# Fitting a nanobody to a Roadblock/LAMTOR2 domain protein

How does a binder grip a surface where greasy side chains, polar groups and charges of both signs lie close together? It has to cover the nonpolar parts while finding partners for the polar groups it takes out of water. That is the problem posed by a largely helical site on a Roadblock/LAMTOR2 domain-containing protein from Verrucomicrobiota. All structures and outcomes described here are model predictions, not experimental results.

Target sequence: MQKTSALKGVAGALVAMQDGLLVADHLPPGLNGETIAAFLPQMFTRVLQYGKELKFGEANNFTITVDNVPLKIFKAGGVFFTVLGRAGESLPEPHLSIIAAQLAPQNK

Starting nanobody: QVQLVESGGGLVQVGGSLRLSCVVSGSISSLGLMGWYRQAPGKRREMVADIDSDGFTNYAGSVKGRFTISRDNAKKTSYLQMNNVKPEDTGVYYCRLASWGSYWGQGTQVTVSS

Structure prediction before any mutation:
């Protein structure tokens, strides 16, 4: 997670199991990785459900933006990979997608 | 300061029912996500069910249709109703609160006997 947090536009990152147990994090002060990890299954289940109802296919990532701060969540094999951005900065999306793909094969 | 206390664990026969309770005490400004996890000997702790502040529930596939999670926000309590229990439900059950922190109870043993 430290290497991901060093990328331009990234303020923090975490990895959690799909049942909401934190694996690793590197986050700014004031953010709790275990709390964020606990909510990821709830958030992703809702996104998957609505994507199916709208016939958009299976979602494997999504982004929430609050006050110009992006939070990007990837479902990667048996884990969630979550990246916190910085206000007004773009996330390094191609690099993050490569990292997410590298996480997915570890559970097979 | 925030403490979670499980109760209601014990011995139950296959096919029987058991109700677990988790009471949150201490100073907390709001309740968030309440959940139940379990751990069998030699196995990883796993999610059983959770329920958010709006009442939205998730269940592990292995318990869906048999277990029901609920909450009483006035009593700061979550409940896990376990019906039609199976031997594989044996383990230590932990309650979890995720809000302005992540908190765990000390666990209550559930043992399913034939």

Numbering runs sequentially along each chain, not by an antibody scheme. At the start, the nanobody's framework residues Y37, M47 and W104 meet the target loop holding D19 and L21. Its binding loops, CDR1, CDR2 and CDR3, mostly face helical target residues from E34 to R46. Each variant changes the best nanobody so far, called the parent sequence, and is compared with it.

1. Problem: What follows from I51L and T57S in CDR2, with G101I in CDR3? Solution: Computed binding stays about level, and the parent sequence is kept. Positions 51 and 57 only graze target Q42, before and after. I101 loses glycine's backbone hydrogen bond to target T35, but binder S102 gives up packing on target E34 and bonds to that threonine, which may compensate.

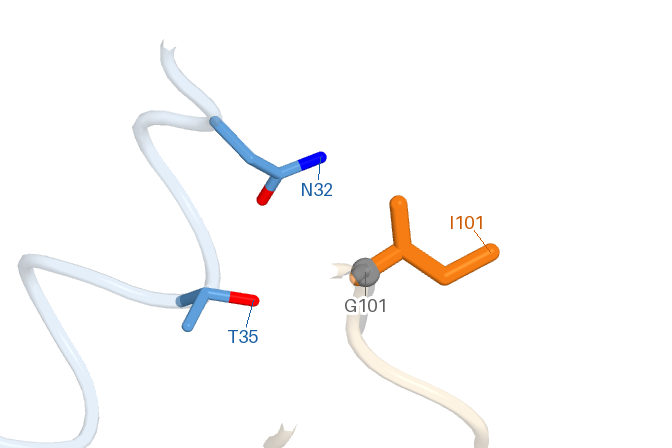
G101I beside target N32 and T35, with the old side chain gray, the new one orange and target residues blue. Each close-up shows one of several predicted models, with close polar atoms joined by dashes; the text goes by what most predictions agree on, which may be fewer bonds.

2. Problem: How does the nanobody fare with L33F in CDR1 and D52N in CDR2? Solution: The pair is predicted to be very harmful. In the parent sequence, L33 rests against target A38, F39 and Q42, and D52 forms a salt bridge with target R46. Added bulk or lost charge could matter, but the variant cannot be placed reliably enough to tell.

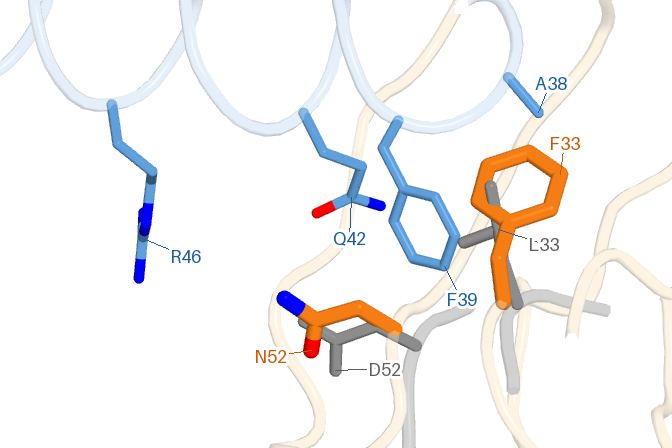
L33F and D52N with target A38, F39, Q42 and R46.

3. Problem: What about L33T with the CDR2 changes D52R and N58Y? Solution: Computed binding drops sharply, and no dependable arrangement emerges. Threonine offers less nonpolar surface than leucine, while arginine puts a positive charge where aspartate pairs with target R46. Tyrosine also enlarges a residue that skims target P41, Q42 and T45. Any of these may contribute.

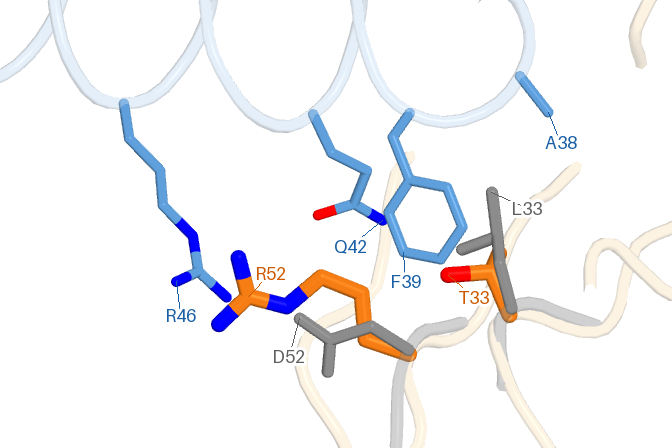
L33T and D52R laid onto the parent's pose, near target A38, F39, Q42 and R46.

4. Problem: What happens with D52S and G101R? Solution: Together they are predicted to be helpful, and this variant becomes the parent sequence. S52 hydrogen-bonds to target R46 while binder D54 takes over the salt bridge, plausibly a good arrangement for arginine's broad, charged tip. R101 keeps the backbone bond to target T35, and binder S102 adds its own. Neither change can be credited alone.

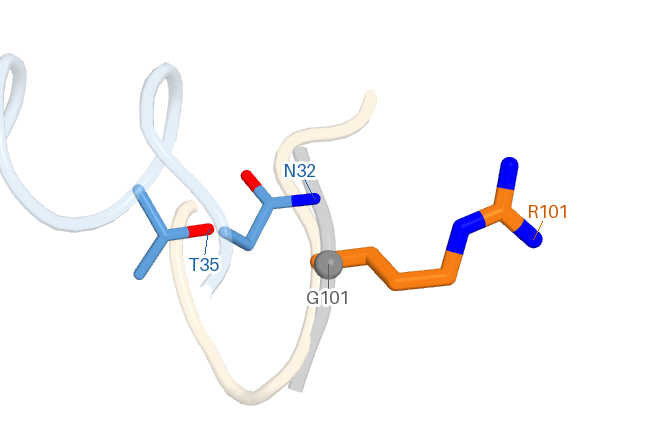
G101R beside target N32 and T35.

5. Problem: How does CDR3 respond to S99P and S102E? Solution: The changes are predicted to destabilize the complex greatly. E102 still lies against target E34, now pairing like charges, and loses the backbone bond to target T35. P99 makes only glancing contact, and binder A98 comes off target F39. Repulsion and a stiffened loop are both plausible causes.

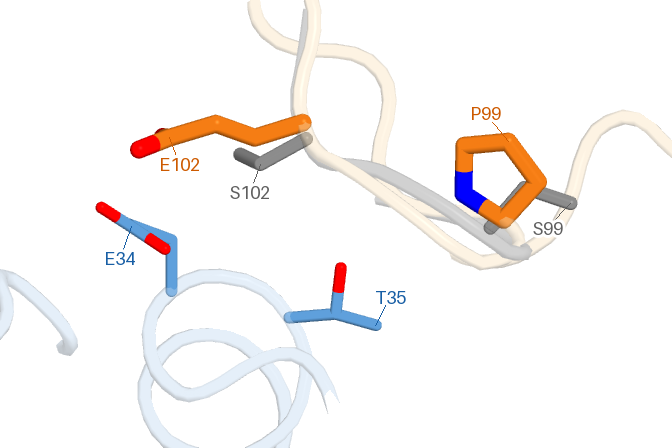
S102E and S99P with target E34 and T35.

6. Problem: What is the effect of L33F, D50N in CDR2 and W100Q in CDR3? Solution: Computed binding goes far down. F33 keeps leucine's partners, N50 still hydrogen-bonds to target Q42, and a backbone bond to target T35 passes from binder R101 to Q100. Such similar contacts do not explain the loss.

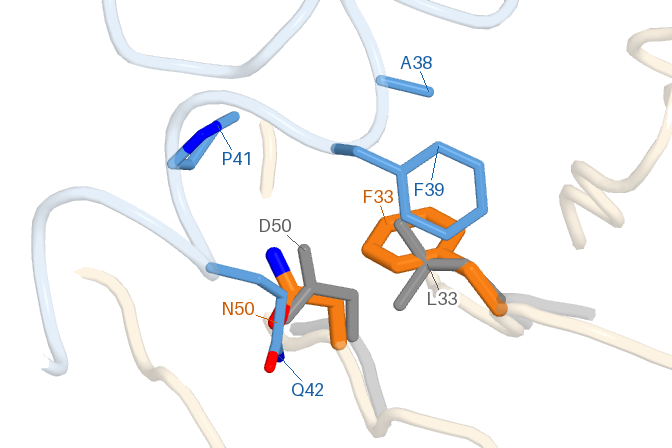
L33F and D50N among target A38, F39, P41 and Q42.

7. Problem: Where do L33M, N58D and the CDR3 change R96Y lead? Solution: They are expected to hurt badly, and the variant has no trustworthy placement. The parent's R96 hydrogen-bonds to the backbone of target G20 and E34 and leans on target A38, a span that tyrosine is unlikely to reproduce. The other changes may also disturb packing around target F39 and T45.

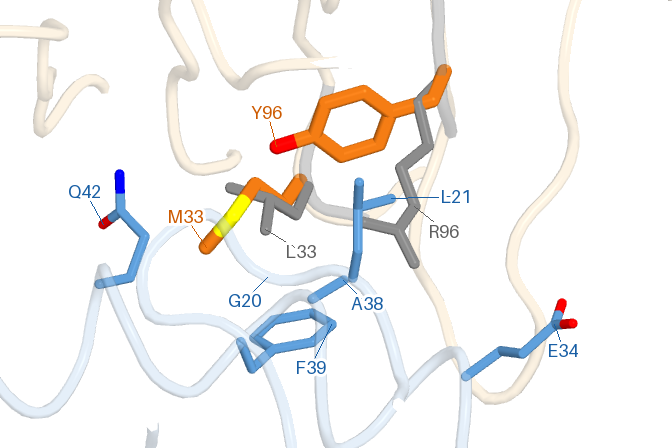
L33M and R96Y laid onto the parent's pose, with target G20, L21, E34, A38, F39 and Q42.

8. Problem: What if L33F accompanies F56Y in CDR2? Solution: This combination is predicted to be strongly harmful. The parent's F56 lies against target T45 and R46, but where the new rings would sit is uncertain. Every variant containing L33F has fared poorly, which casts suspicion on that change without isolating it.

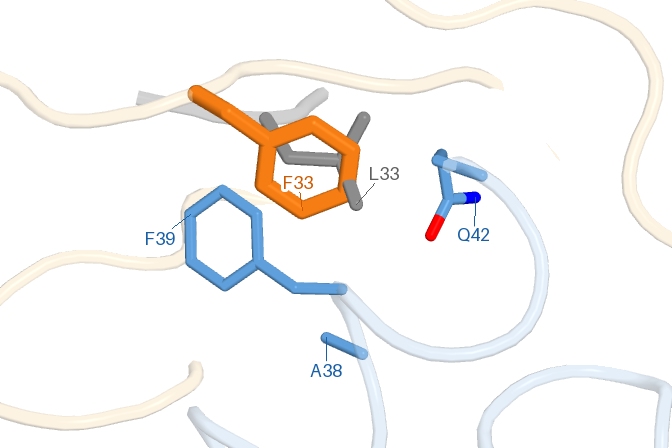
L33F beside target A38, F39 and Q42.

9. Problem: How do S52D and the CDR3 change A98P affect the complex? Solution: They are predicted to destabilize it severely, leaving its geometry unresolved. The parent's S52 bonds to target R46, and its A98 touches target F39. Restoring aspartate may undo the arrangement shared with binder D54, while proline may restrict the shape of CDR3.

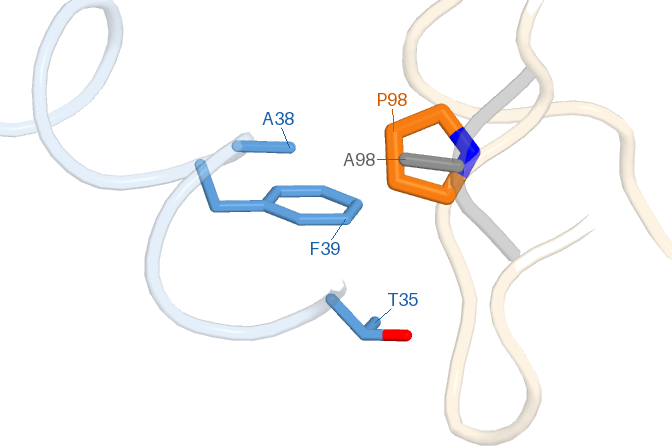
A98P with target T35, A38 and F39.

10. Problem: What comes of L33R, S52Q and F56Y? Solution: Computed binding falls steeply, with no reliable pose to inspect. Arginine brings charge to a position that faces nonpolar target A38 and F39, and glutamine may be too long to copy serine's bond to target R46. The role of F56Y is again obscured by its companions.

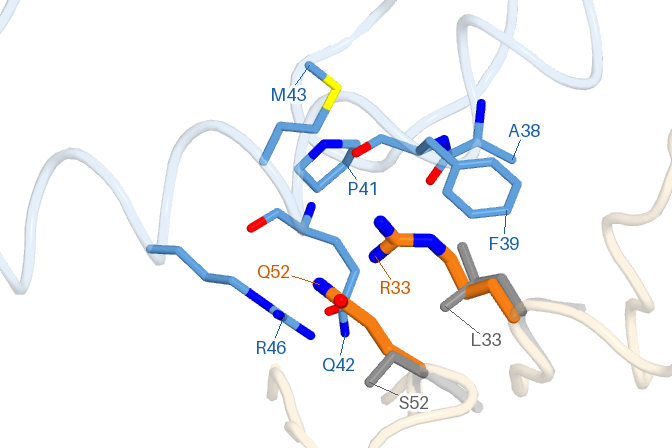
L33R and S52Q laid onto the parent's pose, near target A38, F39, Q42 and R46.

11. Problem: What do R96T, A98S and R101H do in CDR3? Solution: They are expected to hurt. The short T96 loses arginine's bonds to the target backbone, S98 only brushes target F39, and H101 loses the backbone bond to target T35. New hydrogen bonds from binder S102 to target T35 and from binder W104 to target E34 apparently fail to make up the difference.

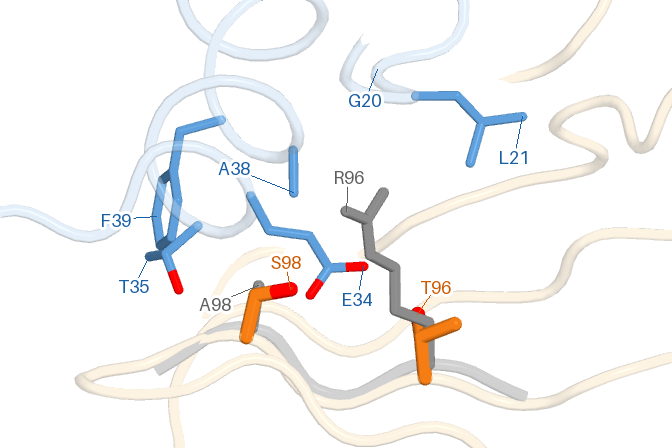
A98S and R96T with target G20, L21, E34, T35, A38 and F39.

12. Problem: How does a variant with S52D, F56Q and S99L compare? Solution: Its computed binding goes down markedly, and its position on the target is unclear. Glutamine removes the aromatic face that covers target T45 and R46, a plausible cost. Serine's bond to target R46 is also at stake, whereas the parent's S99 has little contact to lose.

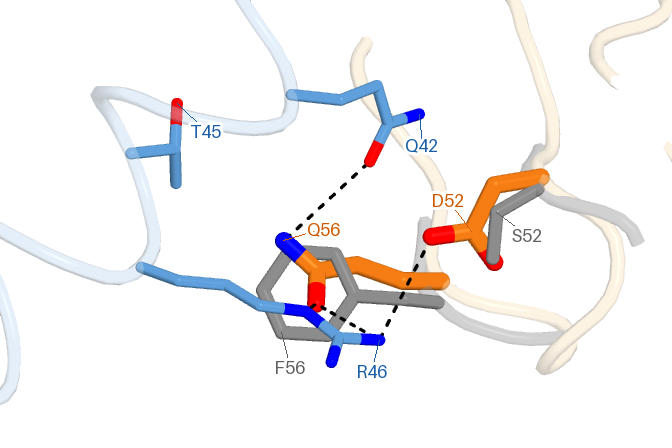
F56Q and S52D beside target Q42, T45 and R46.

13. Problem: What results from I51V, S52R and T57K, all in CDR2? Solution: The set is predicted to be very harmful. The parent's I51 and T57 scarcely reach target Q42, but its S52 bonds directly to target R46. Extra positive charge near that arginine may be repelled, although no credible pose is available to confirm this.

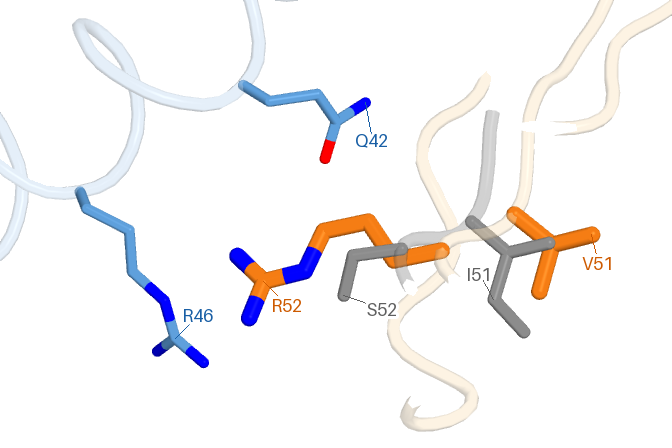
S52R and I51V with target Q42 and R46.

14. Problem: What happens with L33I, F56W and W100K? Solution: Computed binding goes up, and this variant becomes the parent sequence. W56 keeps the backbone bond to target Q42 and the packing on target R46, while hydrogen-bonding to target T45 and reaching target Q49. Tryptophan's larger ring system and NH group plausibly suit this polar stretch of helix. I33 holds target F39 and Q42 but leaves target A38, K100 stays peripheral, and binder A98 loses its packing on target F39. The contacts point toward W56, but no variant isolates it.

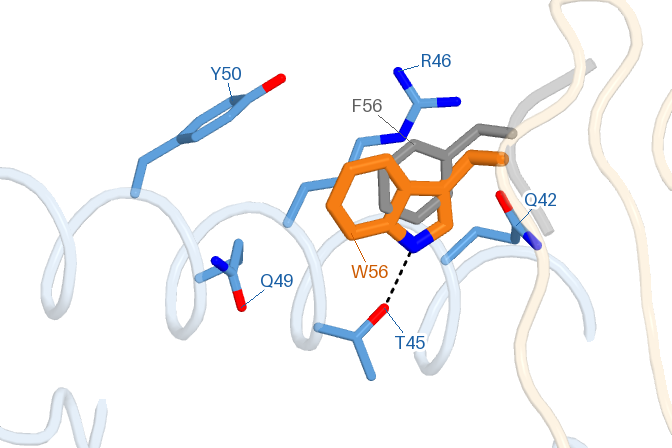
F56W among target Q42, T45, R46, Q49 and Y50.

15. Problem: What is the result of S52R with N58H? Solution: The pair is expected to hurt greatly, and no convincing placement is found. In the parent sequence, S52 and N58 hydrogen-bond to target R46 and T45, respectively. Larger residues may disrupt both bonds, and R52 again brings like charges together.

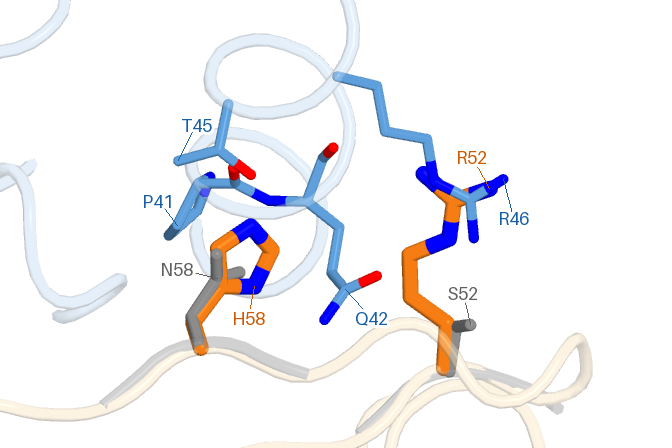
N58H and S52R laid onto the parent's pose, with target P41, Q42, T45 and R46.

16. Problem: How do I28V in CDR1 and S99T in CDR3 fare? Solution: They are predicted to be harmless but bring no clear gain, so the parent sequence stays. Position 28 has no lasting target contact in either form. Position 99 now bonds to target T35 through its backbone, which threonine does as serine does.

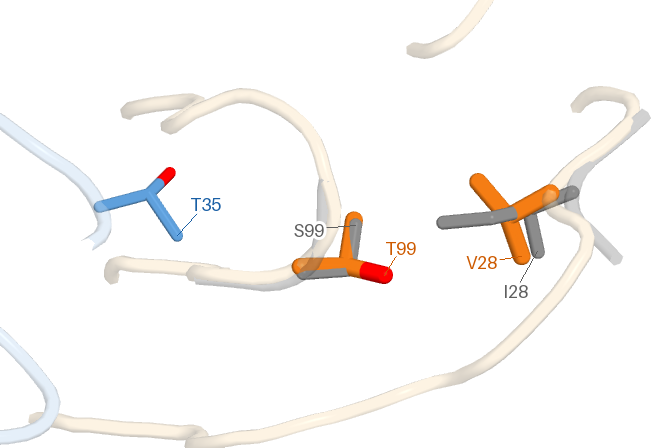
S99T and I28V, shown with target T35.

17. Problem: What if S99T comes with R101N? Solution: Computed binding is essentially unchanged, and the variant is not carried forward. Both positions keep their backbone bonds to target T35, and N101 adds a hydrogen bond to target N32 without evident benefit. A positive charge at binder position 101 therefore seems dispensable.

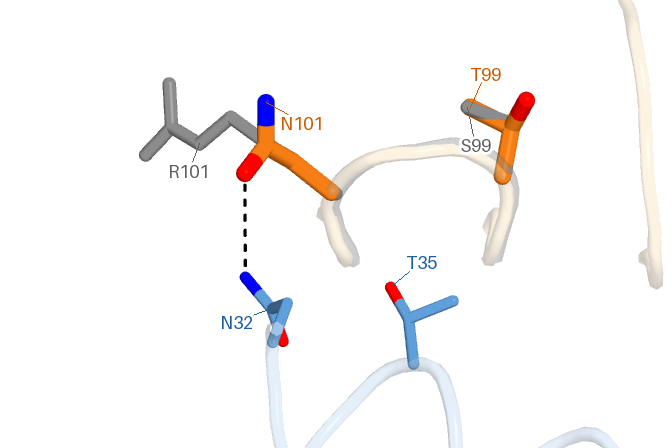
R101N and S99T beside target N32 and T35.

18. Problem: What follows from W56L, A98P and R101G? Solution: These changes are predicted to destabilize the complex greatly. L56 still touches target T45 and R46, but lacks tryptophan's hydrogen bond to the threonine and its reach to target Q49. Binder N58 also stops packing on target T45. P98 gains a backbone bond to target T35 and G101 keeps one, yet binder S99 and S102 lose theirs. A smaller side chain in CDR2 and a reshaped CDR3 may both contribute.

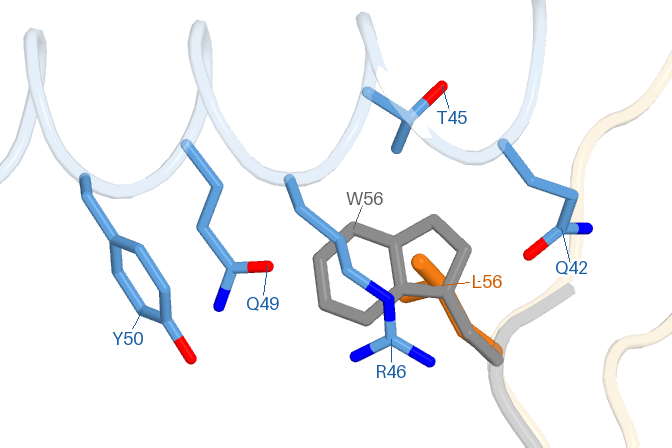
W56L among target Q42, T45, R46, Q49 and Y50.

The best design overall is variant 14, which carries L33I, D52S, F56W, W100K and G101R. Its computed binding is far better than that of the starting nanobody, and its interface is predicted with moderate confidence.

Final nanobody: QVQLVESGGGLVQVGGSLRLSCVVSGSISSLGIMGWYRQAPGKRREMVADISSDGWTNYAGSVKGRFTISRDNAKKTSYLQMNNVKPEDTGVYYCRLASKRSYWGQGTQVTVSS

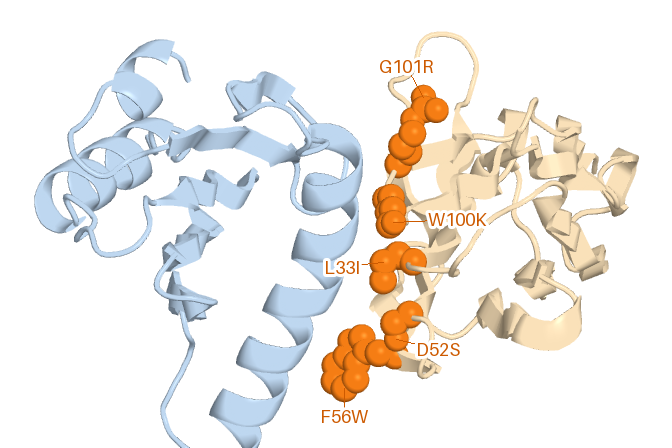
The whole final complex, with the target pale blue, the binder pale orange and side chains that differ from the start as orange spheres.

What does this target want from a binder? Because the changes come in groups, preferences at single positions are inferences. Along the target helix from Q42 to Q49, the predictions favor a large aromatic residue at binder position 56, with tryptophan in the best design, and compact polar residues around it. Binder D50 meets target Q42, binder N58 meets target T45, and binder S52 and D54 share target R46. Against target F39, they favor a branched aliphatic residue, isoleucine or leucine, at binder position 33.

In CDR3, the favored designs retain R96, which reaches the backbone of target G20 and E34, and a loop shape that presents its own backbone to target T35. Side chains at binder positions 99 to 101 have some freedom. The binder's Y37, M47 and W104 cover the target loop at D19 and L21, though no variant tests them.

The predictions argue against positive charge at binder position 52, phenylalanine or polar residues at 33, nonaromatic residues at 56, replacement of R96, proline at 98 or 99, and glutamate at 102, where it faces target E34.